# Designing a minibinder against methylmalonyl-CoA epimerase

The surface covered by this binder is a broad stretch of nonpolar and aromatic side chains, laid across several strands and bordered by helices and glycine-containing loops. It belongs to methylmalonyl-CoA epimerase from a Gemmatimonadota bacterium. The 78-residue binder meets it with two helices and the loop that joins them.

Target sequence: MDHAAIAVRSFGQMVPLLEQLSGSKATRPERVERQGVEVCFVGNVELIRPLSEDNGVARFIDRRGPGLHHIAYRVPDVAHAMETLAALGYRFTSEEPMAGAGGHRIAFMHPRSTGGVLVELVEQA

Starting binder: SLAELKRLFEEFFRLARRFKNLMNSILRAMGFPVKEEDPFDDIPPIKKSEVPEAMKQLKETEKEMKEVSKEIKKVAQQ

Co-folded model of the target and the binder:
Amino acid sequence: MDHAAIAVRSFGQMVPLLEQLSGSKATRPERVERQGVEVCFVGNVELIRPLSEDNGVARFIDRRGPGLHHIAYRVPDVAHAMETLAALGYRFTSEEPMAGAGGHRIAFMHPRSTGGVLVELVEQA
Amino acid sequence: SLAELKRLFEEFFRLARRFKNLMNSILRAMGFPVKEEDPFDDIPPIKKSEVPEAMKQLKETEKEMKEVSKEIKKVAQQ
Repeated sequence: MDHAAIAVRSFGQMVPLLEQLSGSKATRPERVERQGVEVCFVGNVELIRPLSEDNGVARFIDRRGPGLHHIAYRVPDVAHAMETLAALGYRFTSEEPMAGAGGHRIAFMHPRSTGGVLVELVEQA
Repeated sequence: SLAELKRLFEEFFRLARRFKNLMNSILRAMGFPVKEEDPFDDIPPIKKSEVPEAMKQLKETEKEMKEVSKEIKKVAQQ
């Protein structure tokens, strides 16, 4: 597992909690303008704060509250992983890999096929 | 074999669901208003005093996911 991502409206309450629980210090928050979010890390946990209400993360929080948004898993070849998992009956939200942060290929497994977890595959050679 | 690979992925996603449910239970116990529900969640609500044990279980689950993913990579290369 590369990281777990938790959706929050504010870092103020979540960061001290995760620092206490993990013993790791939070990174400096950084804006990811392309995705409309601010992020910081506490250990291998990513905190994602939406910068506007017109945002998929904001809609997630509105419907489901703050909480675990997705887990990310590194694979050497996303297209090959998609083929293998599709052959085993797993589903994706798209037919082909997409461009993610930093231009890496990504794909999301549909939560219905994973038992309710949004799983991100991230290509890393 | 394909059957072995399927079994390993089923185990991996079972562990991923457990990881999610544990994390959300910990967040609820610490006062965050997590609304997401899993009808197959077998983790009972936890008290704040139980959070250290739940964190231990979360870390163990992550370790098990790492072990299964290593086996998936090994079987996939055969």

All structures and outcomes here come from computation, with no measured affinities behind them. Each variant is made from the current lead, the best design so far, and is compared with it.

## Arginine in place of Glu10, lysine in place of Met55

What happens when each binder helix gains a positive side chain? Predicted binding is greatly reduced, and the starting design stays the current lead.

Position 10 only grazes the target's Tyr90, before and after. Lys55 rests against target Leu21 as methionine does, and adds a hydrogen bond to its backbone. Placing a charge beside that leucine may cost more than the bond returns, but either change could be responsible.

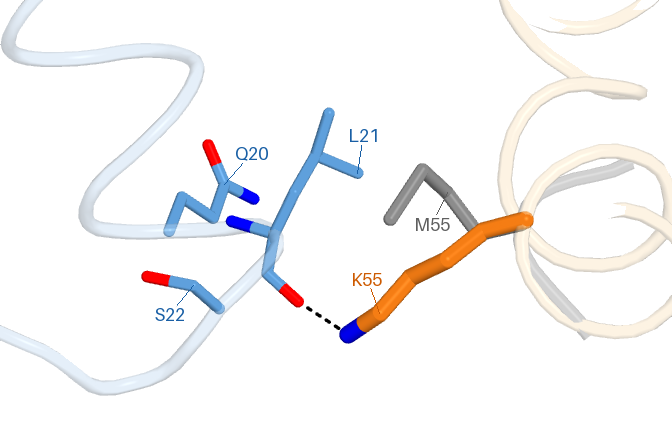
Lysine (orange) in place of Met55 (gray), with the target's Gln20, Leu21 and Ser22 in blue. Only one of the repeated predictions is pictured each time, with dashes for its possible hydrogen bonds; the text follows the consensus of the predictions, so the two can differ.

## Histidine in place of Phe13, isoleucine in place of Glu36

How does the binder fare with a polar ring in its first helix and a nonpolar side chain in its loop? The pair is predicted to be very harmful and is dropped.

His13 keeps phenylalanine's contacts with the target's Tyr90, Met109 and Thr114 but misses Val119. Ile36 finds no lasting partner, giving up the glutamate's packing, salt bridge and backbone hydrogen bond with target Arg64. Both losses could matter.

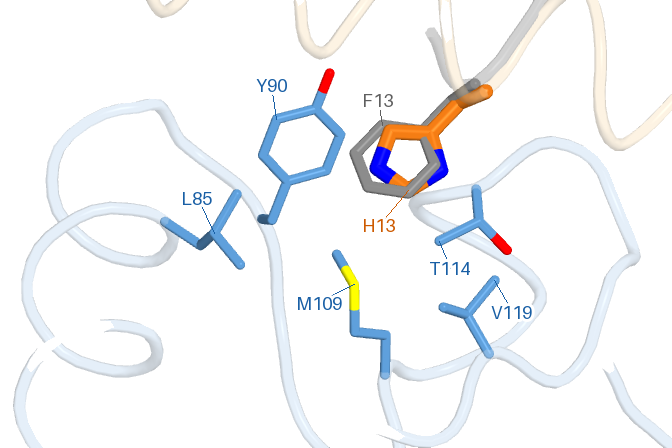
Histidine in place of Phe13, with the target's Tyr90, Met109, Thr114 and Val119.

## Histidine in place of Phe13

What does the histidine do by itself? Predicted binding is again sharply reduced, so the current lead stands.

The binder cannot be placed reliably on the target, leaving no new contacts to interpret. This change is enough to do the damage without any change in the loop. A reasonable inference is that the largely nonpolar pocket around binder position 13 suits a smaller, polar ring poorly.

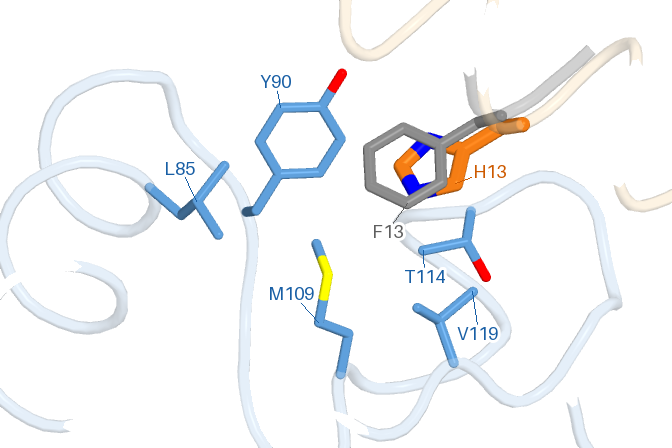
Histidine in place of Phe13, shown with target residues Leu85, Tyr90, Met109, Thr114 and Val119.

## Aspartate in place of Glu10

Does shortening an acidic side chain in the first helix by one carbon matter? The change is predicted to be helpful, and this variant becomes the current lead.

Where glutamate hardly meets the target's Tyr90, Asp10 hydrogen-bonds to it through both side chain and backbone. The binder's Lys6 also settles against that tyrosine. Since the charge is the same, the gain probably comes from geometry, with the shorter side chain holding its carboxylate at a better distance.

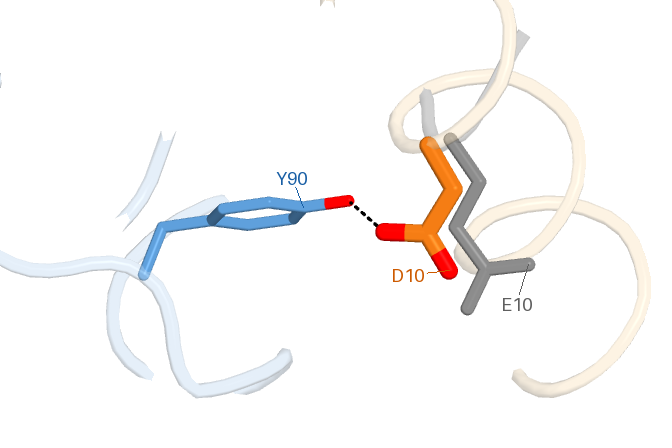
Aspartate in place of Glu10, with the target's Tyr90.

## Phenylalanine in place of Leu2, tryptophan in place of Phe32

What comes of larger side chains at the start of the first helix and in the loop? Together they are predicted to be very harmful, and neither is kept.

In the current lead, Leu2 touches target Leu88, while Phe32 lies against the target's Gln13, Met14 and Leu17. The variant yields no trustworthy bound arrangement, so contacts cannot show which change is at fault.

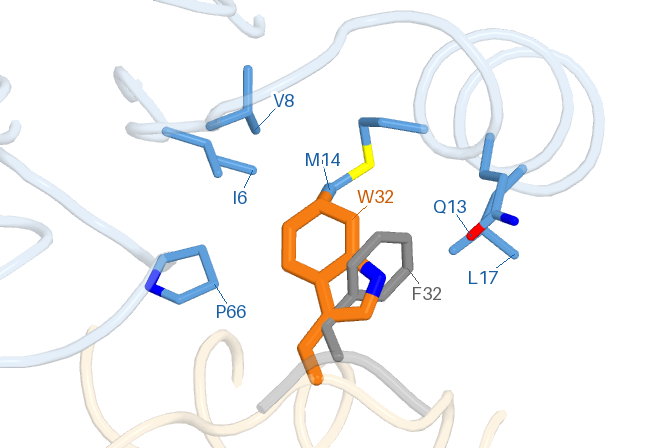
Tryptophan in place of Phe32, with the target's Gln13, Met14, Leu17 and Pro66.

## Leucine in place of Phe19, glutamate in place of Met23

What if the first helix loses a ring and gains an acid where it faces the target's strands? Predicted binding is reduced, and the variant is set aside.

On the target, Leu19 keeps contact with Met1 but trades Ala4 and Leu68 for Ile71. Glu23 inherits methionine's neighbors, target Ile6 and Leu68, whose side chains cannot compensate for burying a charge. That is a plausible cost, though the smaller leucine may also contribute.

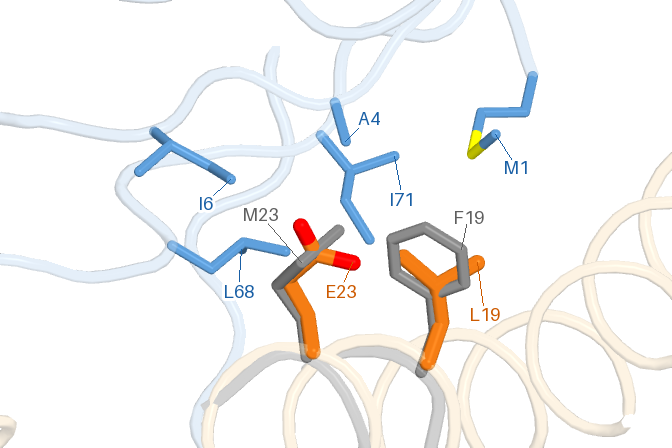
Leucine in place of Phe19 and glutamate in place of Met23, with the target's Met1, Ala4, Ile6, Leu68 and Ile71.

## Tyrosine in place of Lys6, methionine in place of Lys73

How does replacing a lysine in each helix turn out? It greatly reduces predicted binding, so both lysines stay.

Met73 picks up a contact with target Pro76. Tyr6 still touches target Leu88 but no longer Tyr90, and the binder's Asp10 loses its hydrogen bonds to that same tyrosine. The bulky ring may disturb its neighbor one helical turn away, although its effect is not isolated.

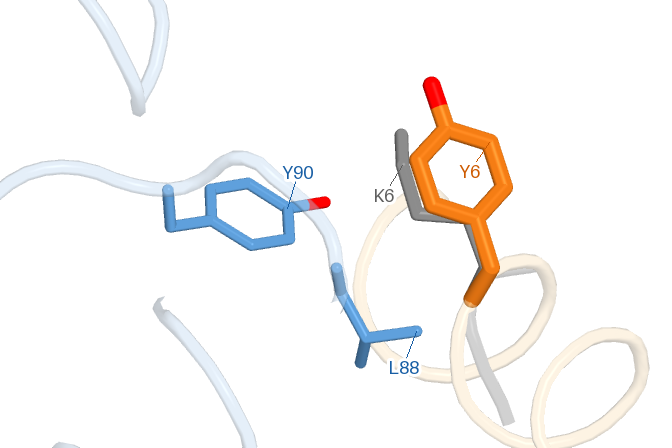
Tyrosine in place of Lys6, with the target's Leu88 and Tyr90.

## Tyrosines in place of Phe12 and Phe19

What does adding a hydroxyl to two rings of the first helix do? Predicted binding is improved, and both tyrosines join the current lead.

Tyr12 stays against target Tyr73 and adds a hydrogen bond to the backbone of target Met1. Tyr19 retains the target's Met1, Ala4 and Leu68 and also reaches Ile71. The gain comes even though binder Glu36 loses packing and a backbone hydrogen bond with target Arg64. Extending the rings while preserving their packing seems useful, but neither change can be credited alone.

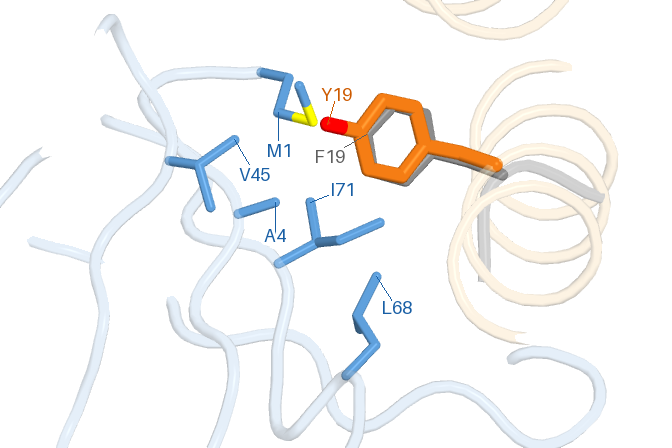
Tyrosine in place of Phe19, with the target's Met1, Ala4, Leu68 and Ile71.

## Valine in place of Arg17

Does a short, nonpolar side chain midway along the first helix make a difference? Predicted binding is essentially unchanged, and arginine stays.

Valine fits against the target's Gly115 and Val117, which arginine only brushes. Closer contact with this loop apparently adds little from this position.

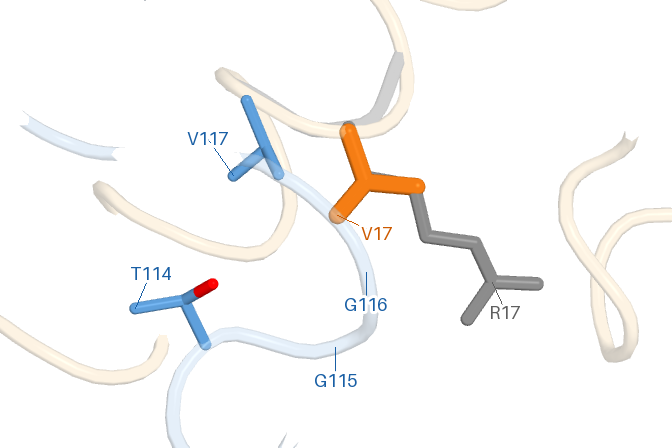
Valine in place of Arg17, with the target loop from Thr114 to Val117.

## Methionine in place of Phe13, proline in place of Met30

What follows when the first helix takes a flexible side chain in the pocket and a proline near its end? The combination is predicted to be very harmful and is discarded.

Met13 touches the same target residues as phenylalanine, whereas Pro30 loses the contact with target Leu17. Proline lacks the backbone hydrogen that a helix uses for bonding and may distort this end. Methionine may also fill the pocket less well than a flat ring.

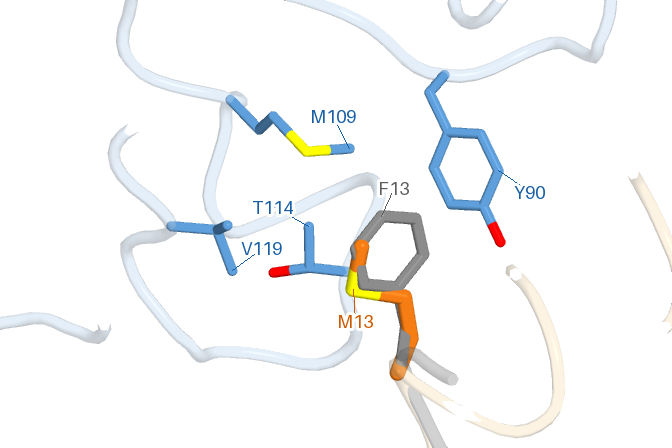
Methionine in place of Phe13, with the target's Tyr90, Met109, Thr114 and Val119.

## Tyrosines in place of Met30 and Phe40

How do tyrosines fare late in the first helix and in the loop? They are predicted to be helpful as a pair, and both are carried forward.

Tyr30 preserves methionine's contact with target Leu17. Tyr40 lies against the target's Gly115 and Gly116, where phenylalanine merely skims Gly115; glycines leave their backbone open to a flat ring. The binder's Asp41 also gains a salt bridge with target Arg64. The new contacts suggest a better seated loop, but the two changes share the credit.

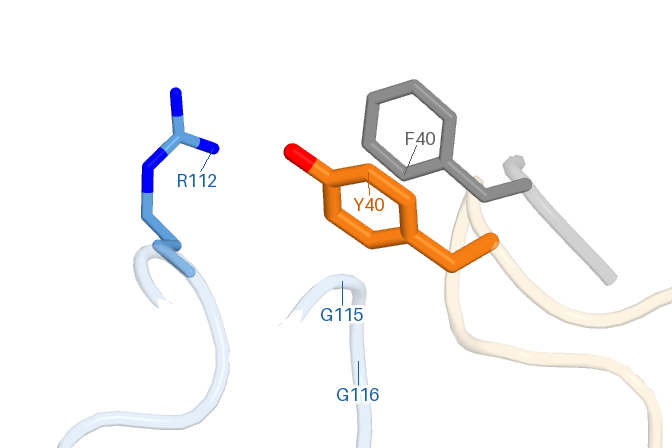
Tyrosine in place of Phe40, with the target's Arg112, Gly115 and Gly116.

## Tyrosine in place of Phe9

What about a hydroxyl on another ring of the first helix? It is predicted to be harmless, with no clear gain, and is not adopted.

Either ring sits among the target's Tyr73, Leu85, Leu88 and Tyr90. The hydroxyl makes no new hydrogen bond to the target, which may explain why it adds so little.

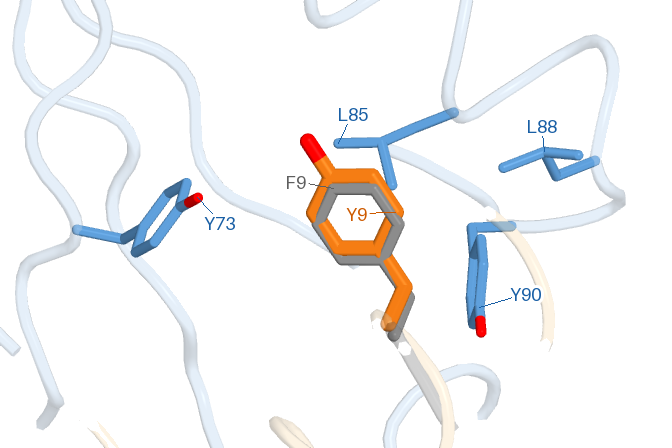
Tyrosine in place of Phe9, with the target's Tyr73, Leu85, Leu88 and Tyr90.

## Serine in place of Asp38

Does removing a negative charge from the binder's loop have an effect? Predicted binding is about the same, so the current lead stays.

Asp38 has only glancing contact with the target's Arg64 and Gly116, and serine has no persistent partner there. This position probably contributes little to the interface.

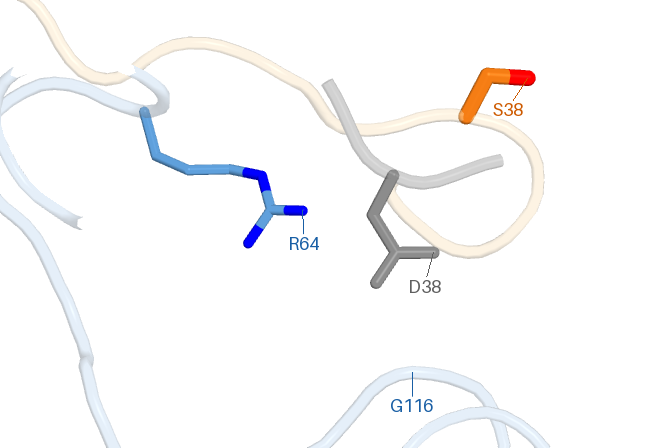
Serine in place of Asp38, with the target's Arg64 and Gly116.

## Prolines in place of Lys6 and Ile72

What happens with a proline in each helix? Predicted binding is reduced, and neither is retained.

Pro6 keeps target Leu88 but loses Tyr90, while position 72 remains at the fringe of target Tyr73. Along the binder's first helix, Leu2 loses its packing, and Asp10 and Tyr12 lose hydrogen bonding to the target. Such scattered losses suggest a disturbed helix, for which new contacts from the second helix do not compensate.

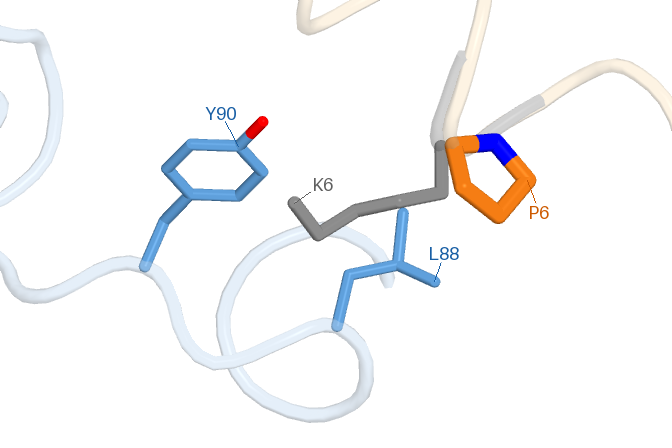
Proline in place of Lys6, with the target's Leu88 and Tyr90.

## Glutamine in place of Phe13

How does an amide fare in the pocket around binder position 13? The change is predicted to be harmful, and phenylalanine stays.

Glutamine hydrogen-bonds to the target's Tyr90 and the backbone of its Ser113, but gives up packing against Met109 and Val119. Polar groups must shed water to form such bonds, and here the return seems too small to replace nonpolar contact.

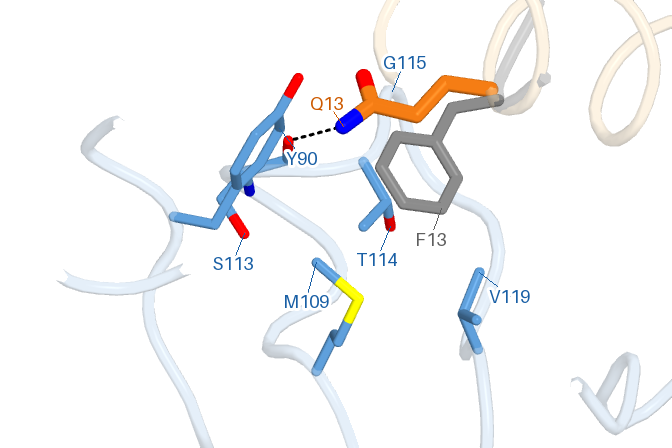
Glutamine in place of Phe13, with the target's Tyr90, Met109, Ser113, Thr114 and Val119.

## Methionine in place of Lys6, isoleucine in place of Phe13

What do two nonpolar, ringless side chains do in the first helix? They reduce predicted binding and are left behind.

Of phenylalanine's target partners, Ile13 keeps only Thr114. Met6 holds on to target Leu88 but loses Tyr90. Nonpolar character alone may be insufficient at position 13, although the accompanying change clouds that inference.

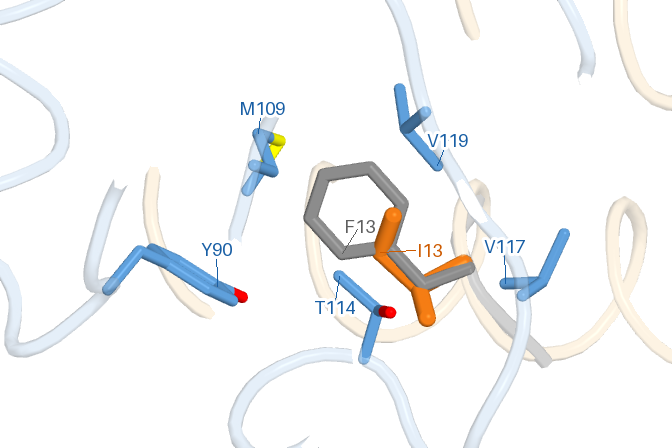
Isoleucine in place of Phe13, with the target's Tyr90, Met109, Thr114 and Val119.

## Methionine in place of Arg17

Does a long, uncharged side chain midway along the first helix alter the picture? Predicted binding is practically unchanged, and the current lead is kept.

Arg17 by now rests against the target's Gly115 and Val117, while methionine touches Gly116 and Val117. Taken with the valine variant, this suggests a tolerant position that does not need its charge.

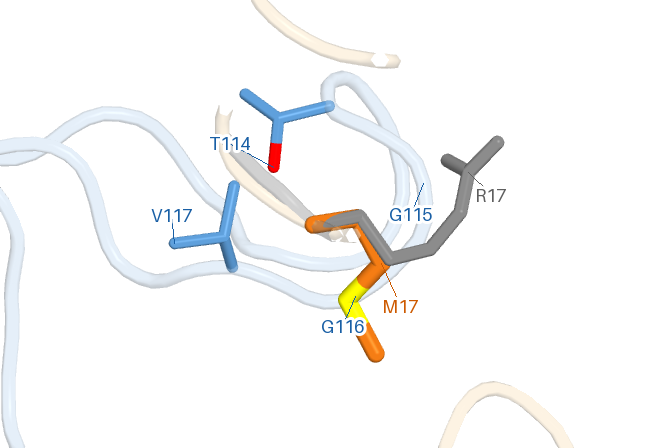
Methionine in place of Arg17, with the target loop from Thr114 to Val117.

## Tyrosine in place of Lys20, leucine in place of Phe32

What if the first helix gains a ring while the loop loses one? Predicted binding is greatly reduced, and the variant is rejected.

Tyr20 replaces a like-charge encounter with target Arg64 by a hydrogen bond, but forfeits lysine's bond to the backbone of target Gly116. Leu32 keeps the target's Met14 and Pro66 while losing Gln13 and Leu17. Those losses may outweigh the relief of repulsion, though their shares cannot be separated.

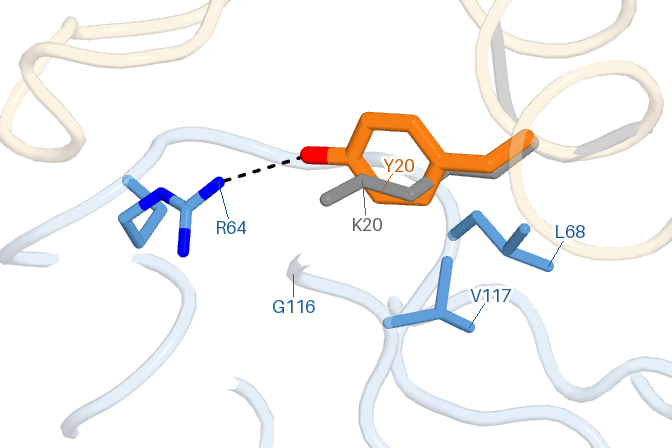
Tyrosine in place of Lys20, with the target's Arg64, Leu68, Gly116 and Val117.

## The final design

The best design carries aspartate in place of Glu10 and tyrosines in place of Phe12, Phe19, Met30 and Phe40. Its predicted binding is greatly improved over the start, and its interface is modelled with confidence.

Final binder: SLAELKRLFDEYFRLARRYKNLMNSILRAYGFPVKEEDPYDDIPPIKKSEVPEAMKQLKETEKEMKEVSKEIKKVAQQ

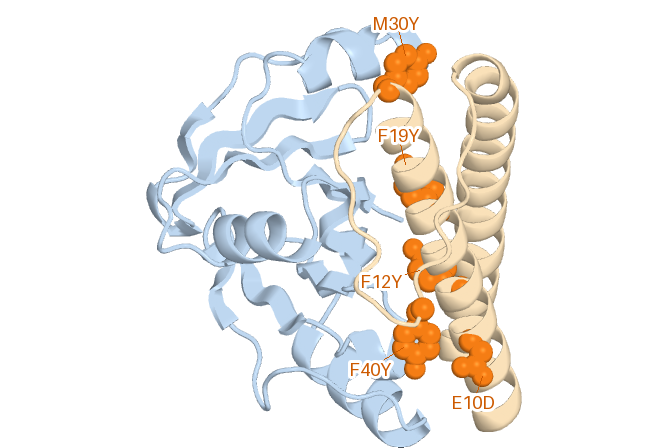
The final complex, with the target pale blue, the binder pale orange and the side chains that differ from the start as orange spheres.

## What this target wants from a binder

The predictions favor a helix that lays aromatic and nonpolar side chains across the target. Binder Phe13 is the clearest case: it fills the pocket formed by target Tyr90, Met109, Thr114 and Val119, and every variant replacing it fares worse. Binder position 9 accepts phenylalanine or tyrosine, and tyrosines are favored as pairs at 12 and 19 and at 30 and 40. Keeping the binder's Lys6, Lys20, Met23 and Phe32 also looks prudent, though that evidence comes only from combined changes.

Polar contacts appear most useful when they add to existing packing, as with binder Asp10 against target Tyr90. Binder positions 17 and 38 tolerate the changes tried without gaining from them. The predictions argue against trading nonpolar packing for hydrogen bonds at position 13 and, less directly, against prolines in the helices or new charges facing the target's nonpolar side chains.